The target is a VOC domain-containing protein. Its site is a surface of beta strands and adjoining loops, and the binder is an 82-residue helical miniprotein. All structures and binding outcomes here are computed, with none measured in an experiment.

Target sequence: MYEIDFVEFPSSSAAGSSGFFEKAFGWTATAYGPAYTDVQSGGVVSFGFQQDTAQQTAAPLVTIRTDDLARARASVEAAGGIVTVEPFSFPGGRRFHFREPGGAELAVWSPDS

Starting binder: QVDLYFPARALRQAVKAGDEAIDKFIKNSKEVIAKMTKAERKKQKEILEAGAKENEKRGDEKSKKQAKALRILIDFIDKVDQ

Here is the predicted structure of the unmutated complex.
């Protein structure tokens, strides 16, 4: 199963970005530290705002959730995608980035398998 | 590559999925945290503390479960770095 989980935006002000959506759309804003916030609309997909330039991507990063990260990587490569950030672990899971043949960068994550 | 901010998001999804998912989240998180440098664990602890305090302020059942799990990880960091 592959589901779109969230979109992470590069932002010059994580608090400013989440505050905007809270005011404009009434979405629930949460801070995860000084450089990262998110907003939840009540639906499945949320927005994250990455302020740390060392961790930003150049464009919005659509992030897909799966239960089997190794299978996801294999499927991406078989379909002609290129891994741009190798799988790495974080508390709660693993994640990699890829570029699809049309040039968009996306991420896939899994709560550890 | 390091993802300092993702744990709270992963935990929120685990709480929605149930107790088995929470246990897996905690186990995986301890394994990853143990492999961090001391400097990385210090940064991670600050983020976990902010998340725990936010969830404790909310006080609903899901927030209580999230805060409890975050406090387990914070205590684990303290144990590793003592």
């Amino acid at each position: 199963m592959y589901e779109i989980d969230f979109v992470e935006f590069p932002s010059s002000s994580a608090a400013g970005s989440s505050g905007f959506f809270e005011k404009a759309f009434g979405w629930t804003a949460t801070a995860y530290g000084p450089a990262y916030t998110d907003v939840q609309s009540g639906g499945v997909v949320s927005f994250g705002f990455q302020q740390d330039t060392a961790q930003q991507t150049a464009a919005p990063l659509v992030t897909i959730r799966t239960d089997d990260l190794a299978r996801a990587r294999a499927s991406v490569e078989a379909a002609g995608g290129i891994v741009t950030v190798e799988p790495f672990s974080f508390p709660g899971g693993r994640r990699f980035h890829f570029r699809e043949p049309g040039g968009a960068e996306l991420a896939v994550w899994s709560p550890d398998s | 590559q390091v993802d300092l901010y993702f744990p709270a998001r992963a935990l929120r999804q685990a709480v929605k999925a149930g107790d088995e998912a929470i246990d897996k989240f905690i186990k995986n998180s301890k394994e990853v945290i143990a492999k961090m440098t001391k400097a990385e664990r210090k940064k991670q602890k600050e983020i976990l503390e902010a998340g725990a305090k936010e969830n404790e302020k909310r006080g609903d059942e899901k927030s209580k479960k999230q805060a409890k799990a975050l406090r387990i990880l914070i205590d684990f960091i303290d144990k590793v770095d003592q």

The binder's first helix lies against target F6, Y32, Y36, F90 and W109, while its second meets the target loop at P91 and G92. Each step makes one or more replacements in the reference, the best binder so far.

Problem. True or false: V32->L is predicted to outperform the starting binder.

Solution. False, it is predicted to underperform. Binder V32, in helix 2, rests against target S89, F90 and P91. The leucine variant cannot be placed reliably, perhaps because the longer side chain crowds this turn.

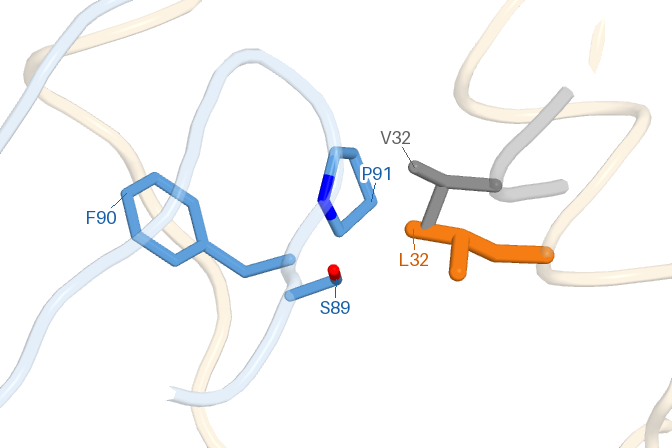
Binder V32->L beside target S89, F90 and P91, with the old side chain gray, the new one orange and target residues blue. The close-ups each come from a single predicted structure, whose polar contacts are dashed; the text goes by what most predictions agree on, which may be fewer bonds.

Problem. Pick the word for the predicted binding of L4->Y: stronger or weaker?

Solution. Stronger, by a wide margin, and this becomes the reference. In the binder's opening loop, leucine only grazes target Q55, whereas Y4 makes a backbone hydrogen bond to it. The ring may help indirectly, by settling the loop.

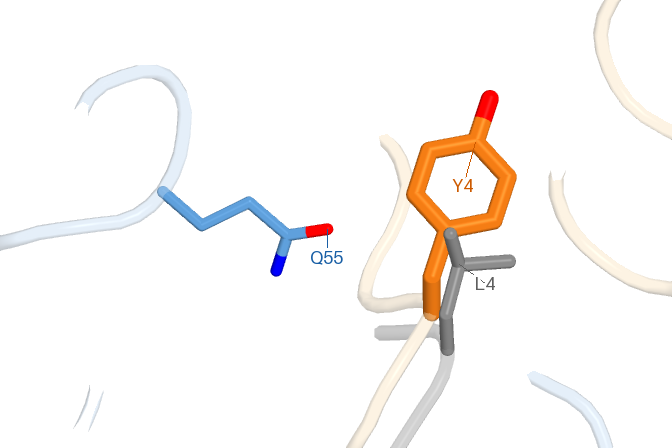
Binder L4->Y beside target Q55.

Problem. Is the variant with Q1->R, Y4->Q and F6->H predicted to bind more strongly?

Solution. No, far more weakly. Binder F6 sits among target F6, T63, F90, R95 and W109, but the more polar histidine lies against target Y32 and Y36 instead. Binder Q4 keeps the backbone bond, R1 loses Q1's contact with target V85, and binder D3 loses its salt bridge to target R95. Vacating the aromatic cluster is a plausible cause, though it is not isolated.

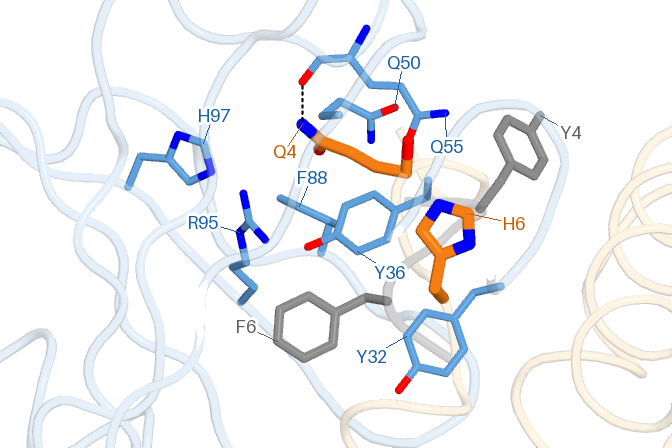
Binder F6->H and Y4->Q with target Y32, Y36, Q55 and F88.

Problem. True or false: F6->I, N28->S and G51->A together improve modelled binding.

Solution. False, they weaken it greatly, leaving no dependable bound structure. The variant removes both the binder's F6 ring and the asparagine that hydrogen-bonds to target S113, and adds a methyl group near target Y32. Any of these could contribute.

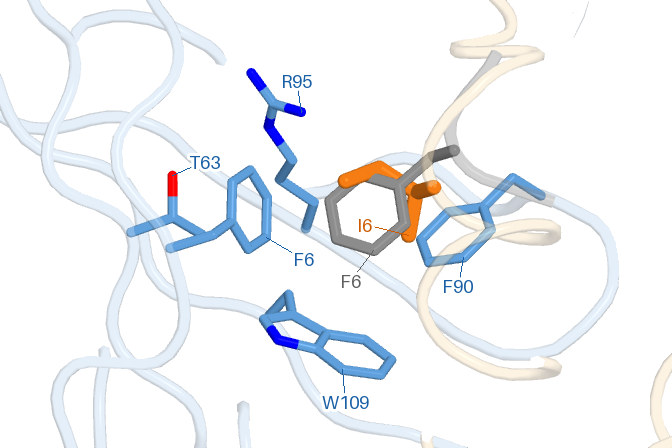
Binder F6->I among target F6, T63, F90, R95 and W109.

Problem. Stronger or weaker: what is predicted for F6->D, A8->L and A10->V?

Solution. Much weaker, with no trustworthy placement. In helix 1, binder A8 touches target Y32, and binder A10 fits against target G92 and W109. Enlarging both while putting a charge into the aromatic cluster probably spoils the fit.

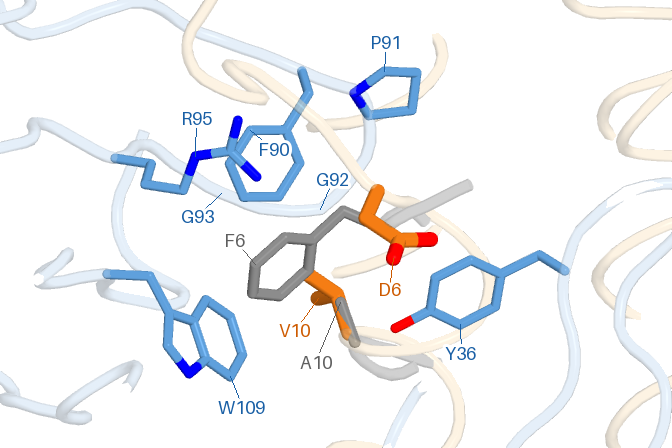
Binder F6->D and A10->V, overlaid on the reference pose, near target F90, G92 and W109.

Problem. Is A8->W alone expected to bind more strongly?

Solution. No, far more weakly, and its position on the target is uncertain. The space beside target Y32 holds alanine's methyl group but seems too tight for tryptophan.

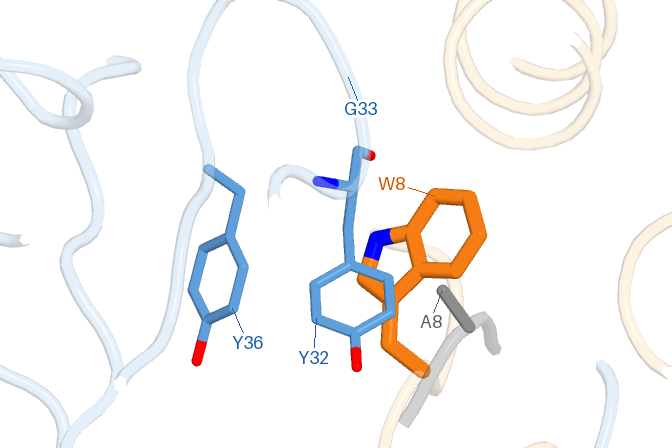
Binder A8->W, overlaid on the reference pose, near target Y32, G33 and Y36.

Problem. True or false: Y4->W, R9->H and L48->F are predicted to beat the reference.

Solution. True, and all three carry forward. Binder H9 keeps arginine's contacts with target F6 and S46, adds hydrogen bonds to target D5 and touches target W109. A compact polar ring seems suited to these mixed surroundings. Binder F48, in helix 3, newly reaches target P91, while binder W4 leans on target Q55 without the backbone bond. The credit cannot be divided among them.

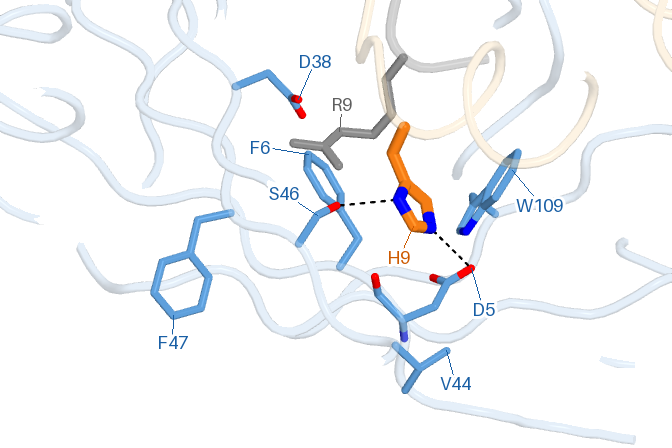
Binder R9->H with target D5, F6, S46 and W109.

Problem. Is computed binding stronger or weaker with F6->Y, H9->R and F25->D?

Solution. Far weaker, and the binder shifts. Its R9 lacks histidine's hydrogen bonds to target D5 and S46, and its D25 gives up phenylalanine's contact with target G92. Binder Y6 does meet target F90 and W109, so the tyrosine is not necessarily to blame.

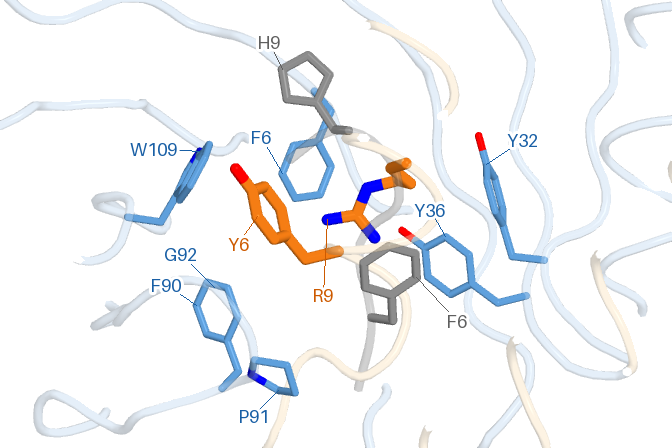
Binder H9->R and F6->Y with target F6, Y32, F90 and W109.

Problem. Are Q13->D, N28->Y and E54->R predicted to strengthen binding?

Solution. No, they weaken it sharply, and no reliable complex emerges. In the reference, binder Q13 hydrogen-bonds to target R65 and binder E54 to the backbone of target A31, while binder N28 has no steady partner. Altered charge or added bulk could be responsible.

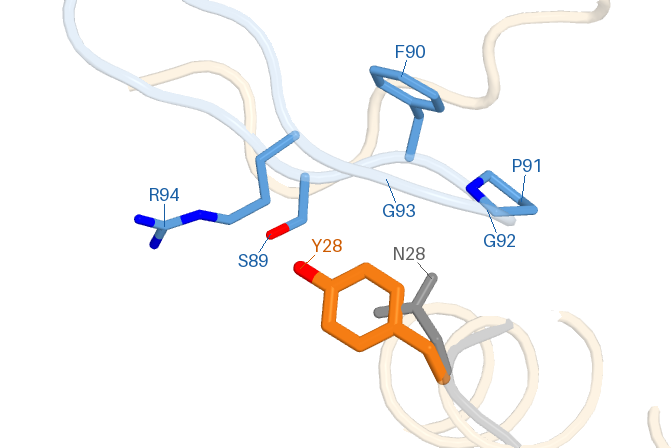
Binder N28->Y, overlaid on the reference pose, near target S89 through R94.

Problem. True or false: A10->D would outperform the reference in the model.

Solution. False, it falls far behind and finds no convincing position. Against target G92 and W109, a carboxylate would probably be both cramped and cut off from water.

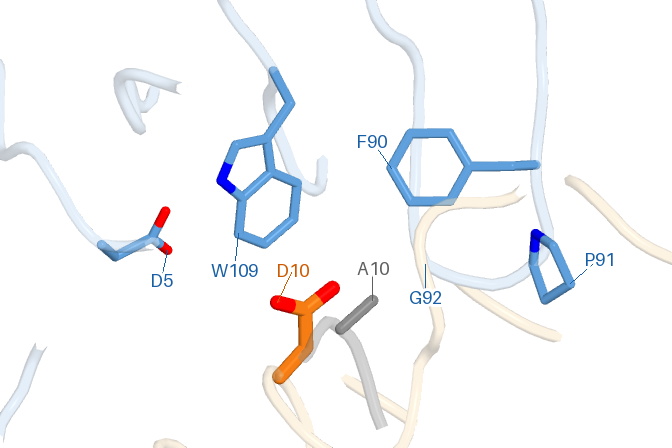
Binder A10->D with target D5, G92 and W109.

Problem. Choose stronger or weaker for the predicted binding of A10->W, Q13->F and N55->Y.

Solution. Much weaker, despite new contacts. Binder W10 reaches target F90 and binder Y55 lies against target Y32, but binder F13 cannot keep glutamine's hydrogen bond to target R65. Bonds from binder Y5 to target E8 and binder E54 to target A31 also disappear. The bulky rings may keep the helices from seating well.

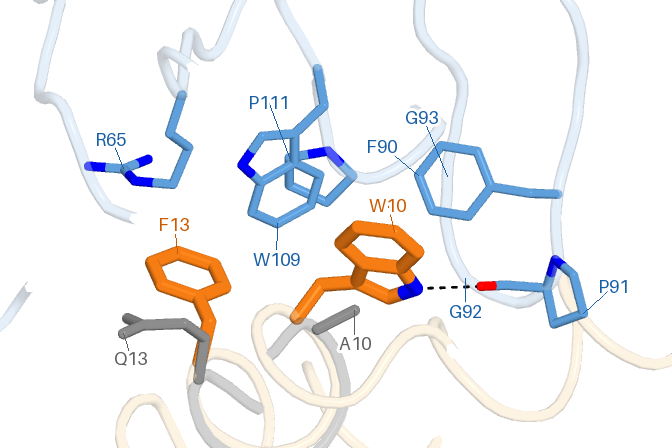
Binder A10->W and Q13->F with target R65, F90, G92 and W109.

Problem. Is W4->F predicted to bind more strongly?

Solution. Yes, and it becomes the reference. The local contacts do not explain why: tryptophan touches target Q55, whereas phenylalanine has no steady partner. The loop may resettle, since binder Q1 and D3 gain contacts with target V85 and F88 respectively, although binder Y5 loses hydrogen bonds to target E8 and R95.

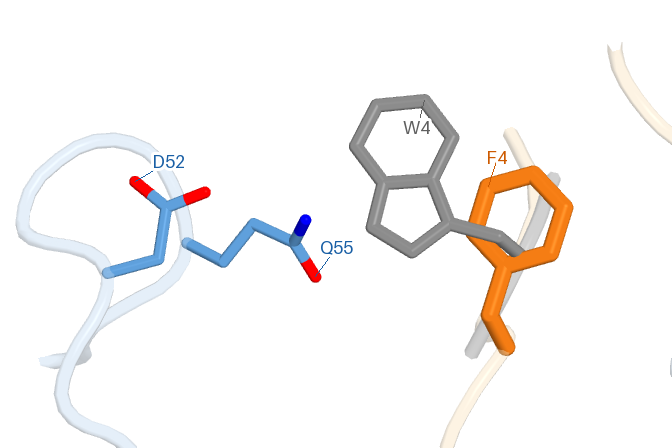
Binder W4->F near target D52 and Q55.

Problem. True or false: Q1->P, F4->K and N55->F improve predicted binding.

Solution. False, it drops steeply. Binder P1 loses glutamine's hold on target V85 and F88, and binder K4 only brushes the target around F90. Binder D3 also loses its salt bridge to target R95. Closer contact between binder F55 and target T30 and Y32 apparently cannot offset the disturbed loop.

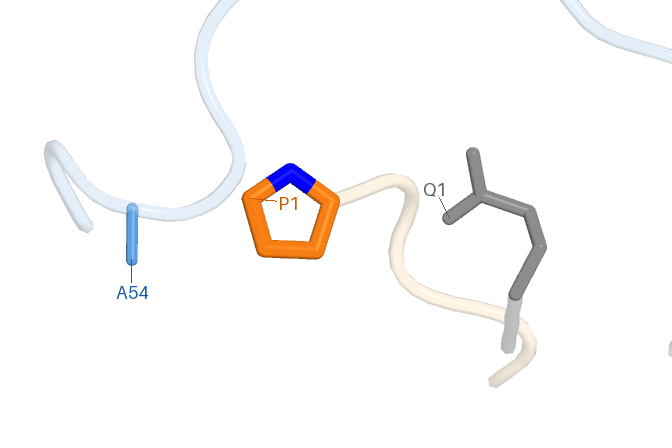
Binder Q1->P near target A54, with the old binder overlaid on the new pose.

Problem. Stronger or weaker: how does modelled binding respond to P7->F, R12->K and F48->Y?

Solution. Neither; it is about equal, so the reference stays. Binder K12 preserves the salt bridge to target D38. Binder F7 keeps target P91 and trades target F90 for Y32, while binder Y48 only skims that proline. Gains and losses may cancel.

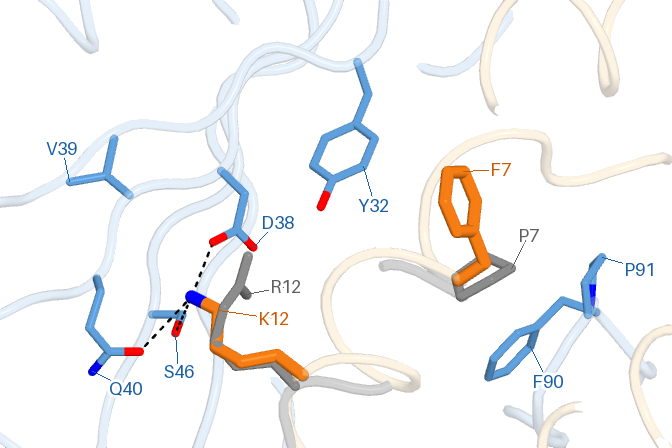
Binder R12->K and P7->F with target Y32, D38, Q40 and P91.

Problem. Is the variant with V2->I, D3->N and G51->A expected to bind more strongly?

Solution. No, more weakly. Neutral binder N3 still touches target F88 and ends a like-charge encounter with target E8, but forfeits the salt bridge to target R95. Binder I2 makes little contact, A51 meets target Y32, and binder Q1 leaves target V85 and F88. Poorer loop anchoring is a possible cause.

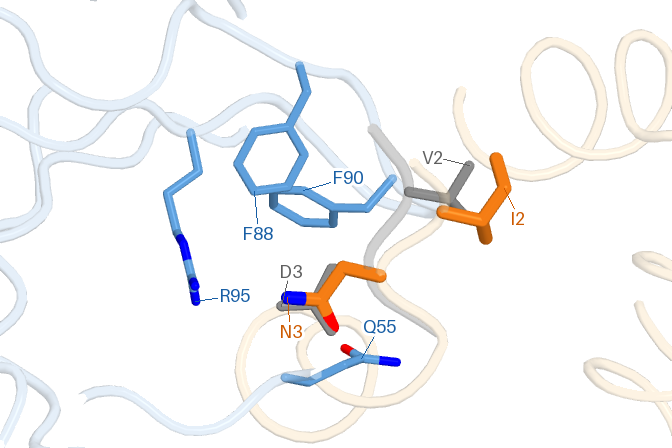
Binder D3->N and V2->I with target Q55, F88, F90 and R95.

Problem. True or false: R12->V is predicted to outperform the reference.

Solution. False, the two roughly tie, and arginine stays. Valine still touches target Q40 but loses the hydrogen bond to it and the salt bridge to target D38. Those bonds seem to add little, perhaps because water competes for them.

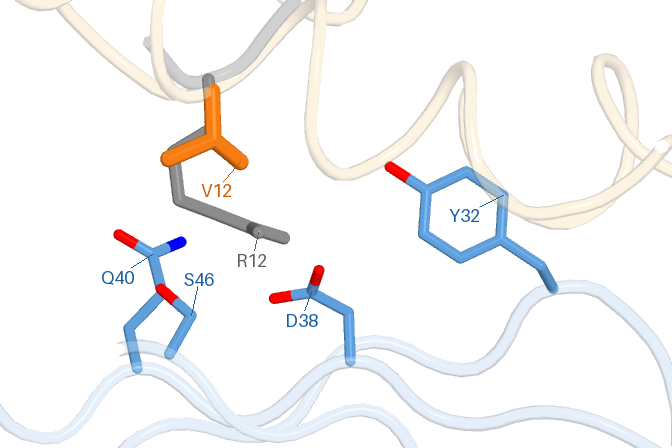
Binder R12->V with target Y32, D38, Q40 and S46.

Problem. Which word fits the predicted binding of Y5->L: stronger or weaker?

Solution. Weaker, by a lot. Binder Y5, in helix 1, presses against target Y36 and Q55, which leucine scarcely reaches. Binder Q1 and P7 lose contacts too, suggesting that the long, flat ring braces this end of the binder.

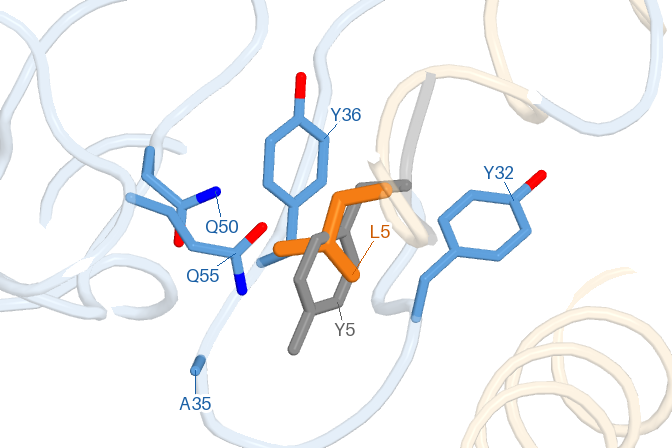
Binder Y5->L with target Y32, Y36 and Q55.

Problem. Is K30->M predicted to bind more strongly?

Solution. No, more weakly. Neither side chain at this helix 2 position has steady target contact, so there is no direct explanation. Farther away, binder Q1 leaves target V85 and F88, while binder Y5 gains hydrogen bonds to target E8 and R95.

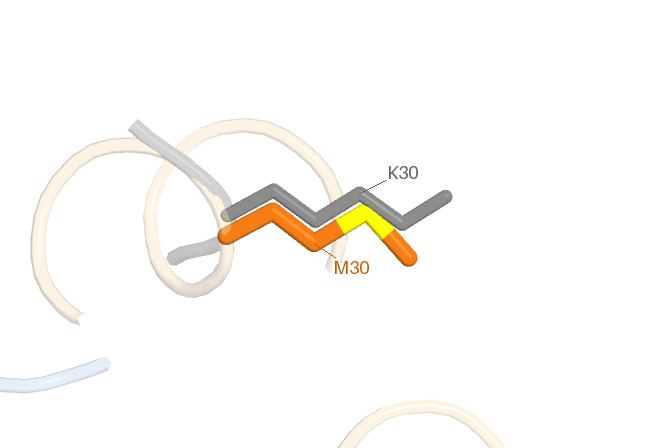
Binder K30->M, with no target residue close enough to draw.

The best design of the series comes from step 12. It carries L4->F, R9->H and L48->F, ranks far above the start in predicted binding, and has a confidently modelled interface.

Its sequence: QVDFYFPAHALRQAVKAGDEAIDKFIKNSKEVIAKMTKAERKKQKEIFEAGAKENEKRGDEKSKKQAKALRILIDFIDKVDQ

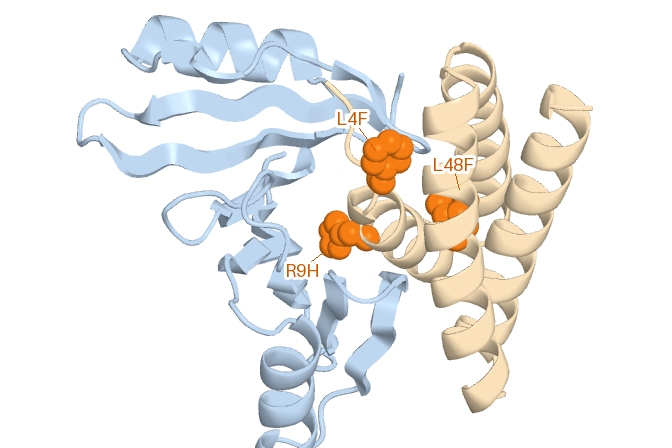
The final complex, with the target pale blue, the binder pale orange and side chains that differ from the start as orange spheres.

The predictions favor a first helix that fits closely against the target's aromatic surface. That means tyrosine at binder position 5, beside target Y36, and small alanines at binder positions 8 and 10, facing target Y32 and W109. Binder F6 in the aromatic cluster, H9 beside target D5 and binder F48 on target P91 also appear favorable, though these are tested only in combinations.

In the binder's opening loop, the predictions favor an aromatic residue at position 4, with phenylalanine ranking highest, and probably an acid at position 3 to pair with target R95. Binder position 12 is tolerant and need not be charged. The changes to avoid are a large ring at position 8, an acid and probably bulk at position 10, a shorter aliphatic side chain at position 5, and combinations that remove the binder's F6.